# Nanobody variants against FixJ

The target is the transcriptional regulatory protein FixJ from Rhodospirillales, possibly a single domain of it.

Target sequence: MPAALVVDDDPDIRRLLRRLLHQRGWSVREAASGGEGVAAVRDSRPDLLFTDIFMSGGTGIDLLHALAPHRAGLTVVVMSGDSHHDGIDQFQLALSLGASATLPKPFDAAMIDAILQAHLPR

Starting nanobody, numbered sequentially along the chain: QVQLVESGGGLVQPGGRLRLSCAASGFIFNIRSMQWYRQSPGTERELVAAIYIVWDEIDYGDSVKGRFTISRDNAKTTVYLEMNSLKPEDTATYYCSAWKDGRTYWGRGTQVTVSS

The two are predicted to dock like this:
């Protein structure tokens, strides 16, 4: 069973992603912060990770940096409702730091399907 | 913008101990994490230990877990690596790094040699 980790401090986003991914045959773990996220990856590496960019106490950019030693076999998708912050394209920054894909919020099932098809084995 | 200077490397016998220091200077406010990496000739740089200041989390490479301890002096913006039970396999150049403003800054490294 393929394994996913969803990192977002918004429980509604975590619930939505858990539902969509579970319906598509993924086991899903959740983390509410980047710190919980790095600990979860250290405990058991997932095949797929979703992280929000802007979270309290740290960012998805910080998490992406922390995950660099653990990137082999890991697909990382970065989410945001506002990809431009302080004059910086946060999606471009995430991609330059090794993110596999980006996911603007709000998103729907079709956008999740597109990511799974493009970046993961069938 | 951030400068990192490692010290404390040297030659030590197997089973020995060393303490590495990394002093950060320059624009050091809001450093979000600091790390120790190591590299032997002909290998890729590997994570030894990290302290994620932003989350109060610590991580270690599998080969050093239980033997090495990373710590930080909040008053001095200095990161330490206490290395115990050293093995010949620990021989490498050890690099300090810092994560700030979406960038990684690197020190020049300090040599650790474990040999009988």
């Amino acid at each position: 069973m393929p394994a996913a980790l969803v990192v977002d401090d918004d429980p509604d986003i975590r619930r939505l992603l858990r539902r969509l991914l579970h319906q598509r045959g993924w086991s899903v773990r959740e983390a509410a912060s980047g710190g919980e996220g790095v600990a979860a990856v250290r405990d058991s590496r997932p095949d797929l990770l979703f992280t929000d960019i802007f979270m309290s106490g740290g960012t998805g950019i910080d998490l992406l940096h922390a995950l660099a030693p653990h990137r082999a076999g890991l697909t990382v998708v970065v989410m945001s409702g506002d990809s431009h912050h302080d004059g910086i394209d946060q999606f471009q920054l995430a991609l330059s730091l090794g993110a596999s894909a980006t996911l603007p919020k709000p998103f729907d099932a079709a956008m999740i399907d597109a990511i799974l098809q493009a970046h993961l084995p069938r | 913008q951030v400068q990192l200077v490692e010290s404390g490397g040297g030659l030590v016998q197997p089973g020995g101990r060393l303490r590495l220091s990394c002093a950060a200077s320059g624009f050091i406010f809001n450093i979000r994490s600091m790390q120790w990496y190591r590299q032997s000739p002909g290998t890729e740089r590997e994570l030894v230990a990290a302290i994620y200041i932003v989350w109060d989390e610590i991580d270690y490479g599998d080969s050093v877990k239980g033997r090495f301890t990373i710590s930080r002096d909040n008053a001095k913006t200095t990161v330490y690596l206490e290395m115990n039970s050293l093995k010949p396999e620990d021989t490498a150049t050890y690099y300090c790094s810092a994560w700030k403003d979406g960038r990684t800054y690197w020190g020049r490294g300090t040599q650790v040699t474990v040999s009988s």

All structures and binding effects here, however plausible, are computed rather than measured.

## CDR3 and CDR2 against the target's helices

Q: What does replacing the binder's W99 with serine, W99S, do to complex formation?

A: Complex formation is predicted to be strongly disfavoured. In CDR3, W99 rests against target I61, H65 and L97 and hydrogen-bonds to target D62. With serine, no reliable binding pose emerges, probably because so short a side chain cannot cover that surface.

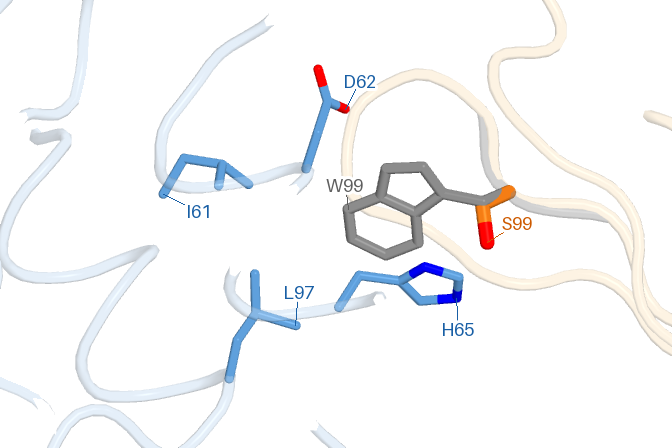
W99S laid onto the earlier pose, with the old side chain gray, the new one orange, and target I61, D62, H65 and L97 blue. The close-ups each come from a single predicted structure, whose polar contacts are dashed; the discussion ignores those that don't recur across predictions.

Q: If Y52N were the only difference from the starting design, would binding remain the same?

A: No, it is predicted to fall sharply. The binder's Y52, in CDR2, lies against target A66 and hydrogen-bonds to its backbone. Asparagine can also form hydrogen bonds, but it is shorter and has no ring, which may be why the complex cannot be modelled with confidence.

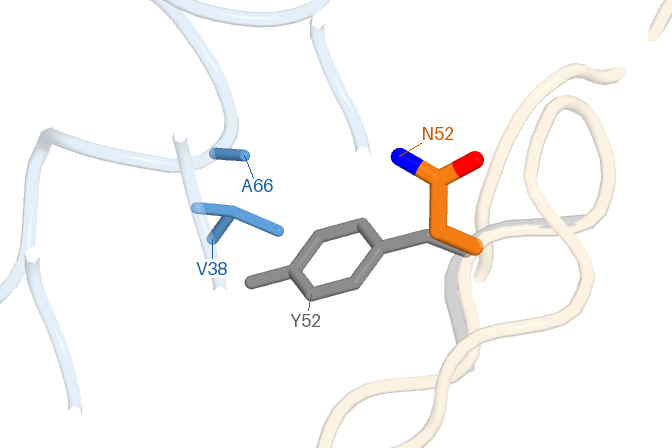
Y52N laid onto the earlier pose, near target V38 and A66.

Q: Does the Y52M variant bind less or more avidly than the starting design?

A: Much less avidly, by prediction, and its placement is uncertain. Methionine is long and nonpolar, but cannot reproduce tyrosine's hydrogen bond to target A66. Hydrophobic bulk alone seems insufficient.

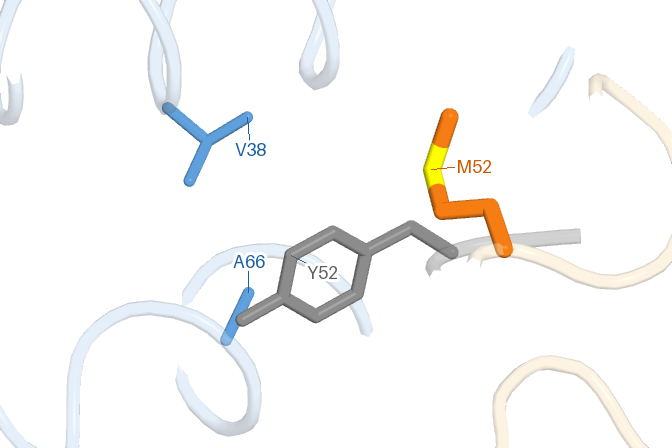
Y52M laid onto the earlier pose, near target V38 and A66.

Q: Does G102A, in the binder's CDR3, help, hurt or make no difference?

A: It helps predicted binding. Glycine makes no lasting contact with the target, whereas alanine's methyl group sits against target L93. That small hydrophobic contact plausibly explains the gain, and alanine may also steady the loop. G102A is kept, and this variant becomes the best design so far.

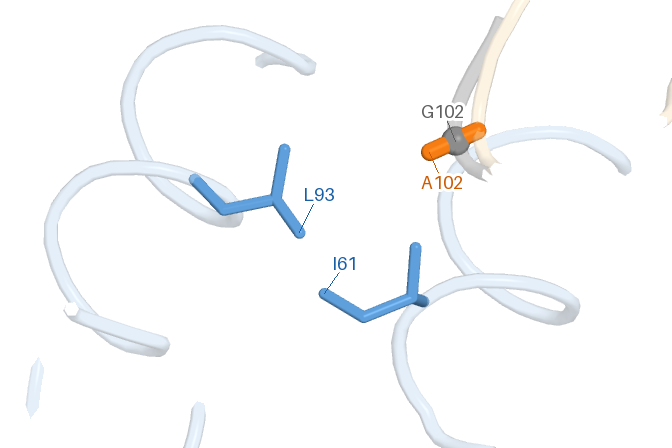
G102A with target I61 and L93.

## CDR1 and CDR2 around target D62 and A66

Q: Should V54Y, in the binder's CDR2, be carried forward?

A: No, it seems to undermine predicted binding. V54 only grazes target G57, G58 and D62. Tyrosine settles against target G57, and binder Y52 gains contact with target V38. These added contacts do not explain the loss, although a large ring may be awkward to fit beside this target loop.

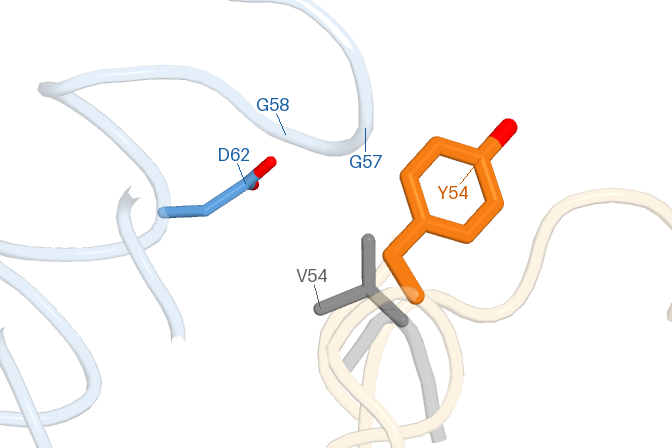
V54Y with target G57, G58 and D62.

Q: I need a binder at least as good as the best design so far. Does the R32N variant clear that bar?

A: No, it is predicted to fall far short. The binder's R32, in CDR1, lies against target D62 and forms a salt bridge with it. Asparagine has neither the positive charge nor the reach of arginine, a likely reason that no dependable pose is found.

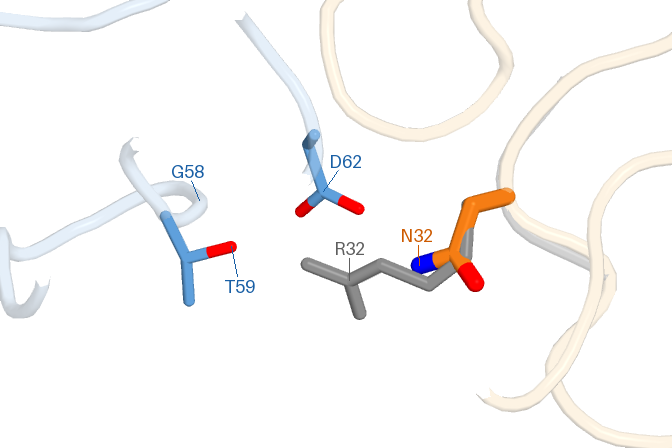
R32N laid onto the earlier pose, near target G58, T59 and D62.

Q: What outcome do you predict for complex formation with Y52K in the binder?

A: It is predicted to be heavily disfavoured, with no clear docking arrangement. Lysine could donate a hydrogen bond to the backbone of target A66, but it puts a flexible, charged chain where a flat ring meets a nonpolar residue. Length and a donor group are apparently not enough.

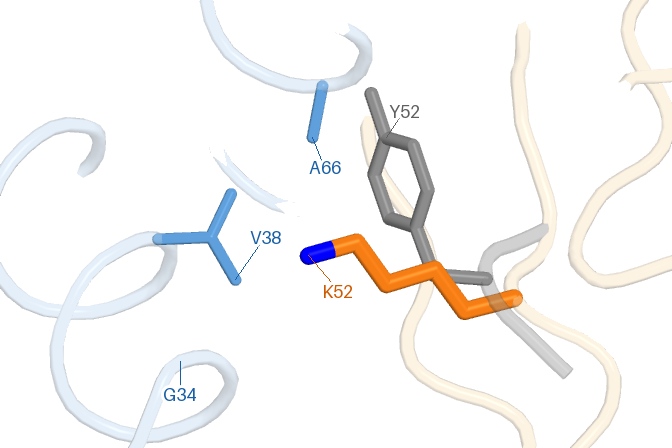
Y52K laid onto the earlier pose, near target G34, V38 and A66.

Q: If I58G were the only change to the best design so far, would binding hold steady?

A: No, it is expected to decrease. The binder's I58, in CDR2, hydrogen-bonds to target R42 through its backbone, and glycine keeps that bond. The contacts therefore leave the loss unexplained. Removing the side chain may loosen the nanobody's own structure here.

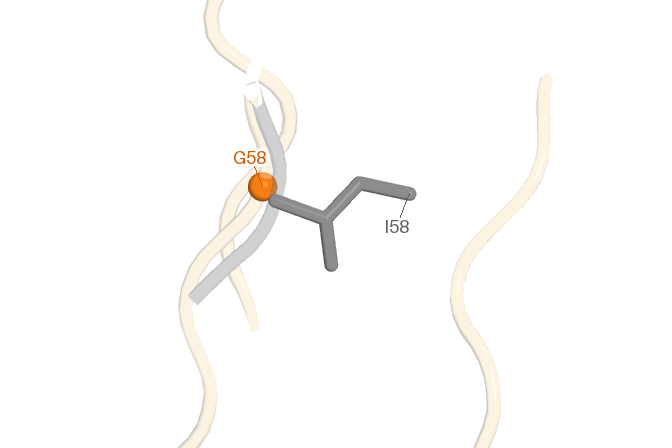
I58G, with no target residue close enough to be drawn.

Q: Does the R32D variant bind less or more avidly than the best design so far?

A: Far less avidly, according to the prediction, and no convincing pose remains. The replacement removes the salt bridge and would point a negative charge toward target D62. Since neutral asparagine also fares badly, losing arginine may be enough to cause the drop even without repulsion.

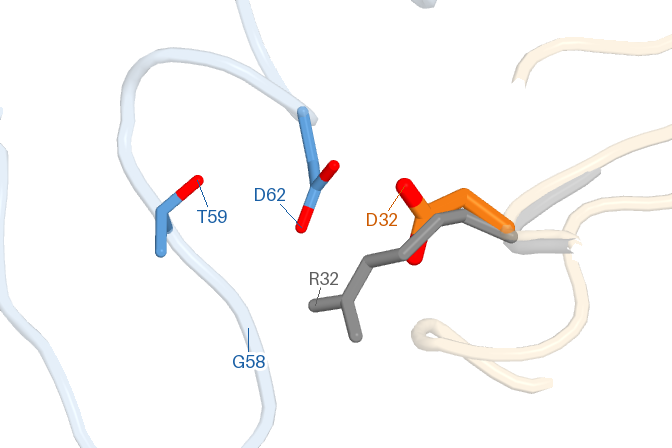
R32D laid onto the earlier pose, near target G58, T59 and D62.

Q: How would you rate W55R in the binder's CDR2: helpful, harmful or neutral?

A: Very harmful to predicted binding. W55 spreads across target G34, G35, V38, D62, L63 and A66, and hydrogen-bonds to the backbone of target G57. Glycines and small nonpolar residues let a broad ring lie close to a helix. Arginine is large too, but its charge probably suits this mostly nonpolar patch poorly, and the pose becomes unreliable.

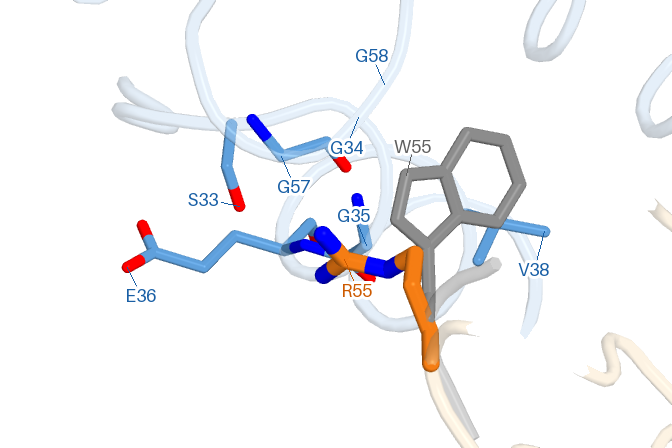
W55R laid onto the earlier pose, near target G34, G35, V38, G57 and G58.

Q: Should W55N go into the next design?

A: No, it appears to weaken predicted binding severely, again without a trustworthy pose. Asparagine is uncharged and has a hydrogen-bond donor, yet could cover little of the patch from target G34 to A66. Together, the two replacements suggest that tryptophan's broad aromatic face is what counts.

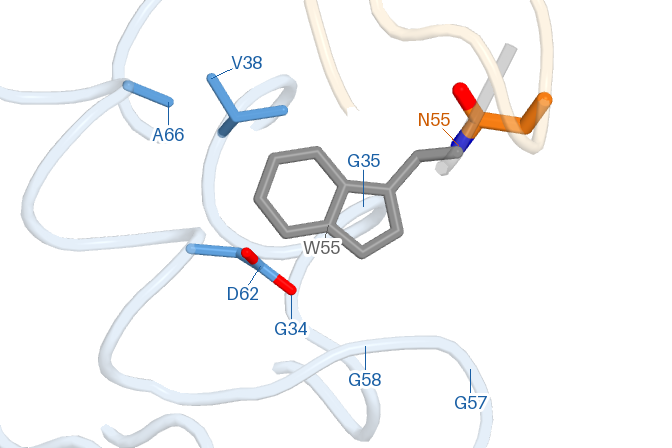
W55N laid onto the earlier pose, near target G34, G35, V38, D62 and A66.

## CDR2 from target H70 to the G57 loop

Q: I need to match or beat the best design so far. Does D59N, in the binder's CDR2, manage that?

A: No, predicted binding falls well below it. D59 hydrogen-bonds to target H70, whereas N59 lacks that bond and lies against target R42. The pose shifts, and binder W55 loses its bond to the backbone of target G57. The two side chains are nearly the same shape, so the carboxylate probably matters, as an acceptor for the histidine and a negative charge near the arginine.

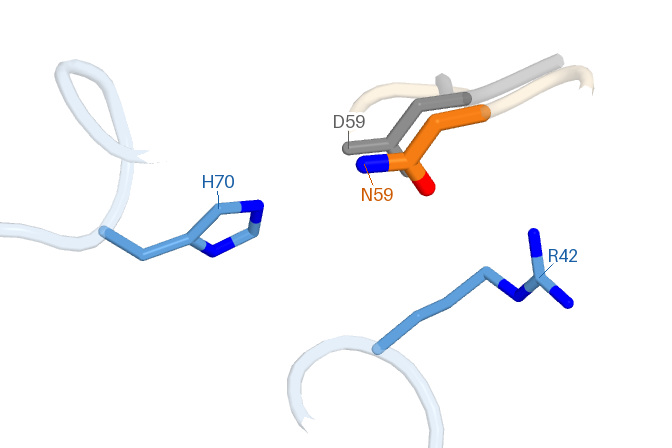
D59N with target R42 and H70.

Q: How will Y52F in the binder affect complex formation?

A: Complex formation is predicted to be strongly disfavoured, and the pose is left in doubt. Phenylalanine keeps the ring and removes only the hydroxyl. This is the most direct evidence that tyrosine's hydrogen bond to the backbone of target A66 helps hold the binder in place.

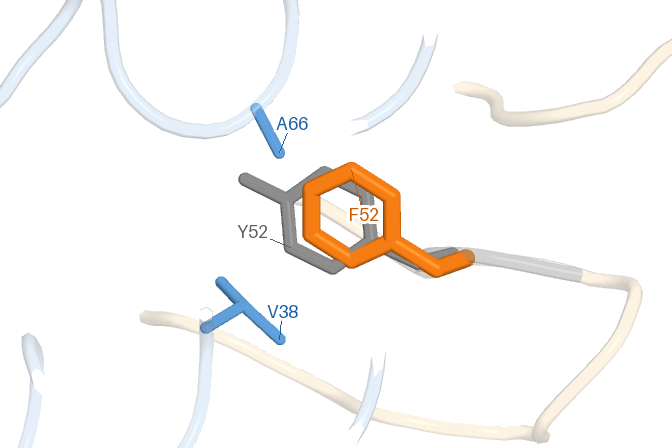
Y52F laid onto the earlier pose, near target V38 and A66.

Q: With Y52V as the only difference from the best design so far, would binding stay the same?

A: No, a large decrease is predicted, with no well-defined pose. Short, branched valine offers target A66 neither a ring nor a hydroxyl. All the replacements here fit the inference that the site needs a hydrogen-bond donor held at the end of a rigid ring.

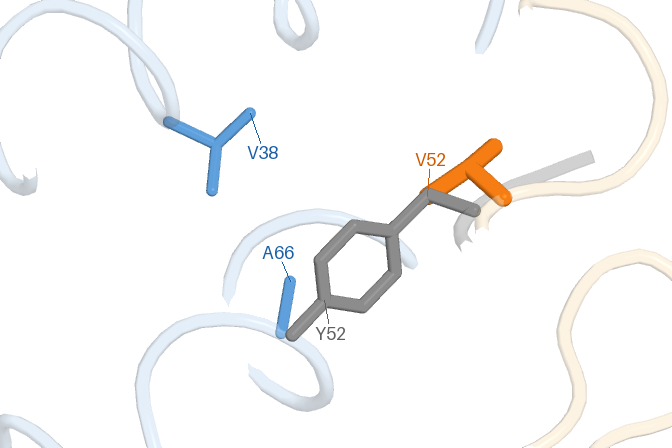
Y52V laid onto the earlier pose, near target V38 and A66.

Q: Does the D59E variant bind less or more avidly than the best design so far?

A: About equally avidly, as modelled. Glutamate keeps the hydrogen bond to target H70 and adds contact with target R42, while binder E57 loses its salt bridge to that arginine. The changes may offset each other. Set beside D59N, this suggests that the acid group matters more than its exact reach. D59 stays.

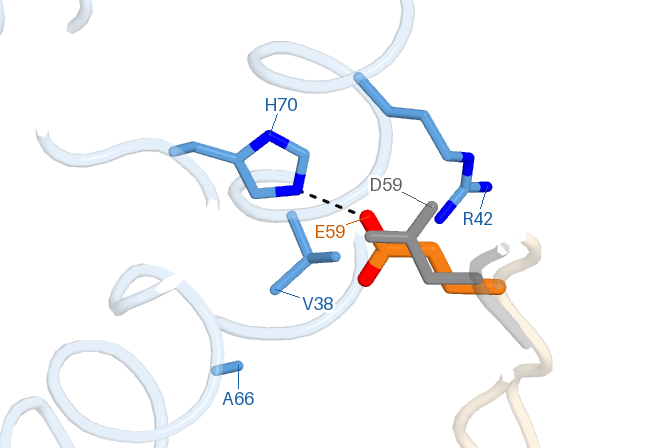
D59E with target V38, R42, A66 and H70.

Q: Is V54P in the binder helpful, harmful or neutral?

A: Roughly neutral for predicted binding. Like valine, proline only brushes target G57, G58 and D62. Elsewhere, binder S33 gains a hydrogen bond to target H65, binder Y52 meets that histidine, and binder W55 meets target G58, but binder W99 loses its bond to target D62. A compact residue seems to be accommodated more easily than tyrosine. With no clear gain, V54 stays.

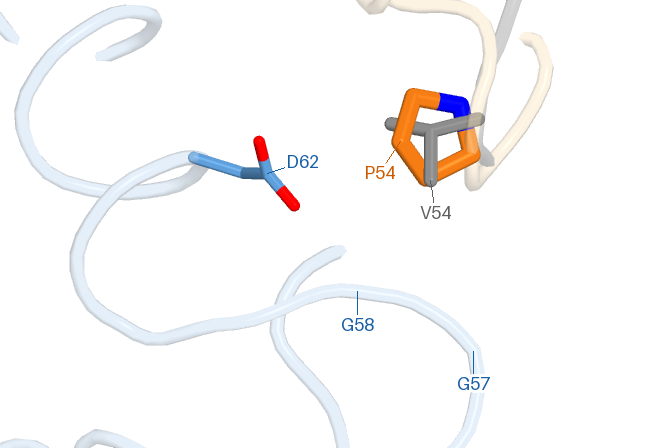
V54P with target G57, G58 and D62.

## The loops around the rim

Q: Should T104D, in the binder's CDR3, be carried forward?

A: Yes, it seems to boost predicted binding. Threonine makes only glancing contact with target H65, whereas aspartate hydrogen-bonds to it. A carboxylate is a good acceptor for a histidine NH, so this bond is a likely source of the gain. Binder Y52 also picks up contact with target V38. T104D joins G102A in the best design so far.

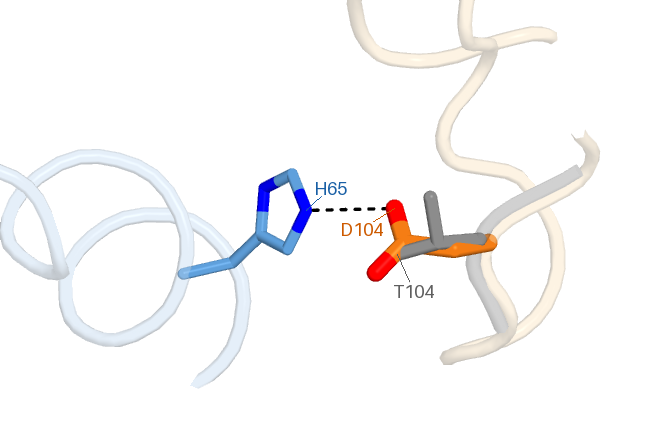
T104D with target H65.

Q: I want a binder no weaker than the best design so far. Does E57V, in the binder's CDR2, meet that standard?

A: Yes, and it is predicted to surpass it. E57 lies against target V38 and forms a salt bridge with target R42, while valine only skims target G35 and V38. Target R42, however, finds new partners: salt bridges with binder D59 and the binder's own framework D62, and a hydrogen bond to the backbone of binder Y60.

These seem to outweigh the lost E57 contacts, along with the loss of binder I58's backbone bond to target R42 and binder Y52's contact with target V38. Removing the glutamate probably frees the arginine for a better arrangement. E57V is kept alongside G102A and T104D.

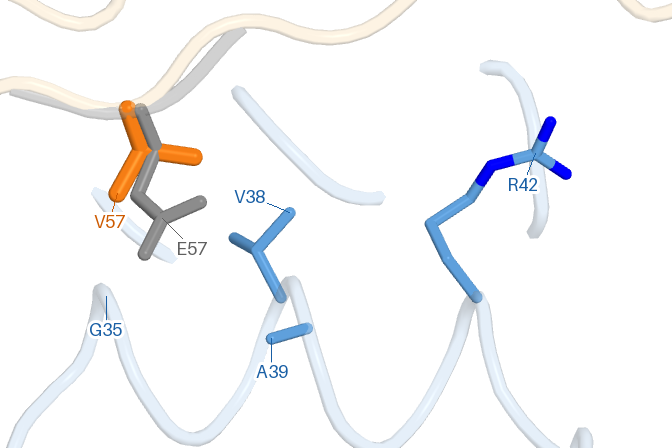
E57V with target G35, V38, A39 and R42.

Q: What do you expect I28T, in the binder's CDR1, to do to complex formation?

A: It is predicted to leave complex formation essentially unaffected. Neither isoleucine nor threonine makes sustained contact with the target, which probably explains why the change in polarity matters little. I28 stays.

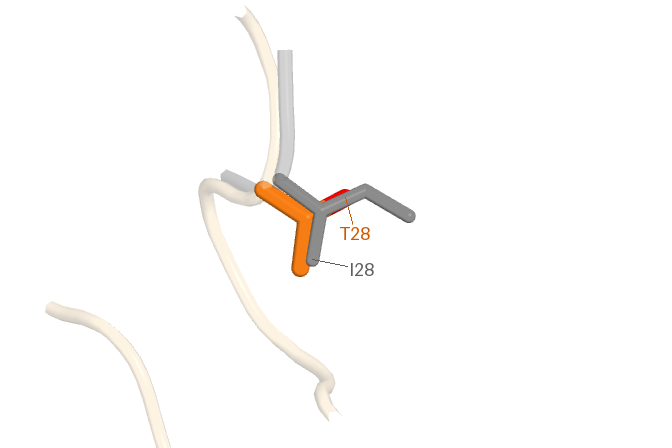
I28T, with no target residue close enough to be drawn.

## What the target asks of a binder

The best design overall carries E57V, G102A and T104D. It is predicted to bind far better than the starting nanobody, with a confidently modelled interface.

Its sequence: QVQLVESGGGLVQPGGRLRLSCAASGFIFNIRSMQWYRQSPGTERELVAAIYIVWDVIDYGDSVKGRFTISRDNAKTTVYLEMNSLKPEDTATYYCSAWKDARDYWGRGTQVTVSS

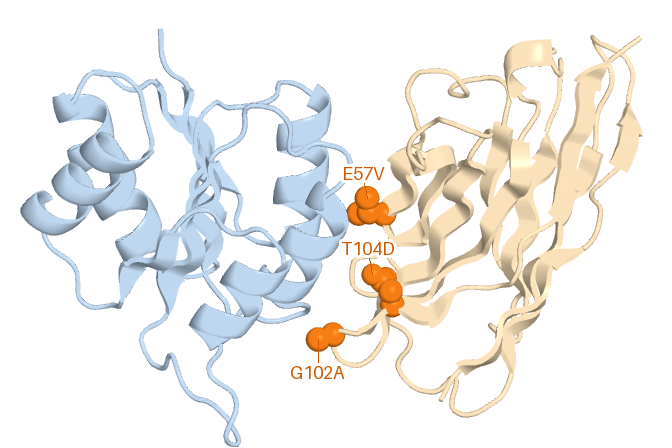
The whole final complex, with the target pale blue, the binder pale orange, and side chains that differ from the start as orange spheres.

The predictions favour a core of binder R32, Y52, W55 and W99. R32 supplies a long, positive partner for target D62. Y52 presents a ring and hydroxyl to target A66. W55 covers the glycine-rich, largely nonpolar patch around target G34, G35, V38 and L63, and W99 lies against target H65 and L97 while bonding to target D62. Binder L47 adds framework contact with target P69, though it is not varied here.

Around that core, they favour acidic side chains facing the target's histidines: aspartate or glutamate at binder position 59 for H70, and aspartate at 104 for H65. A small nonpolar residue at binder position 102 suits target L93. Valine is preferred to glutamate at binder position 57, apparently because it leaves target R42 free to engage binder D59, Y60 and D62.

They argue against replacing the core residues, even by removing only Y52's hydroxyl. Also disfavoured in the binder are a neutral amide at 59, a bulky ring at 54 and glycine at 58.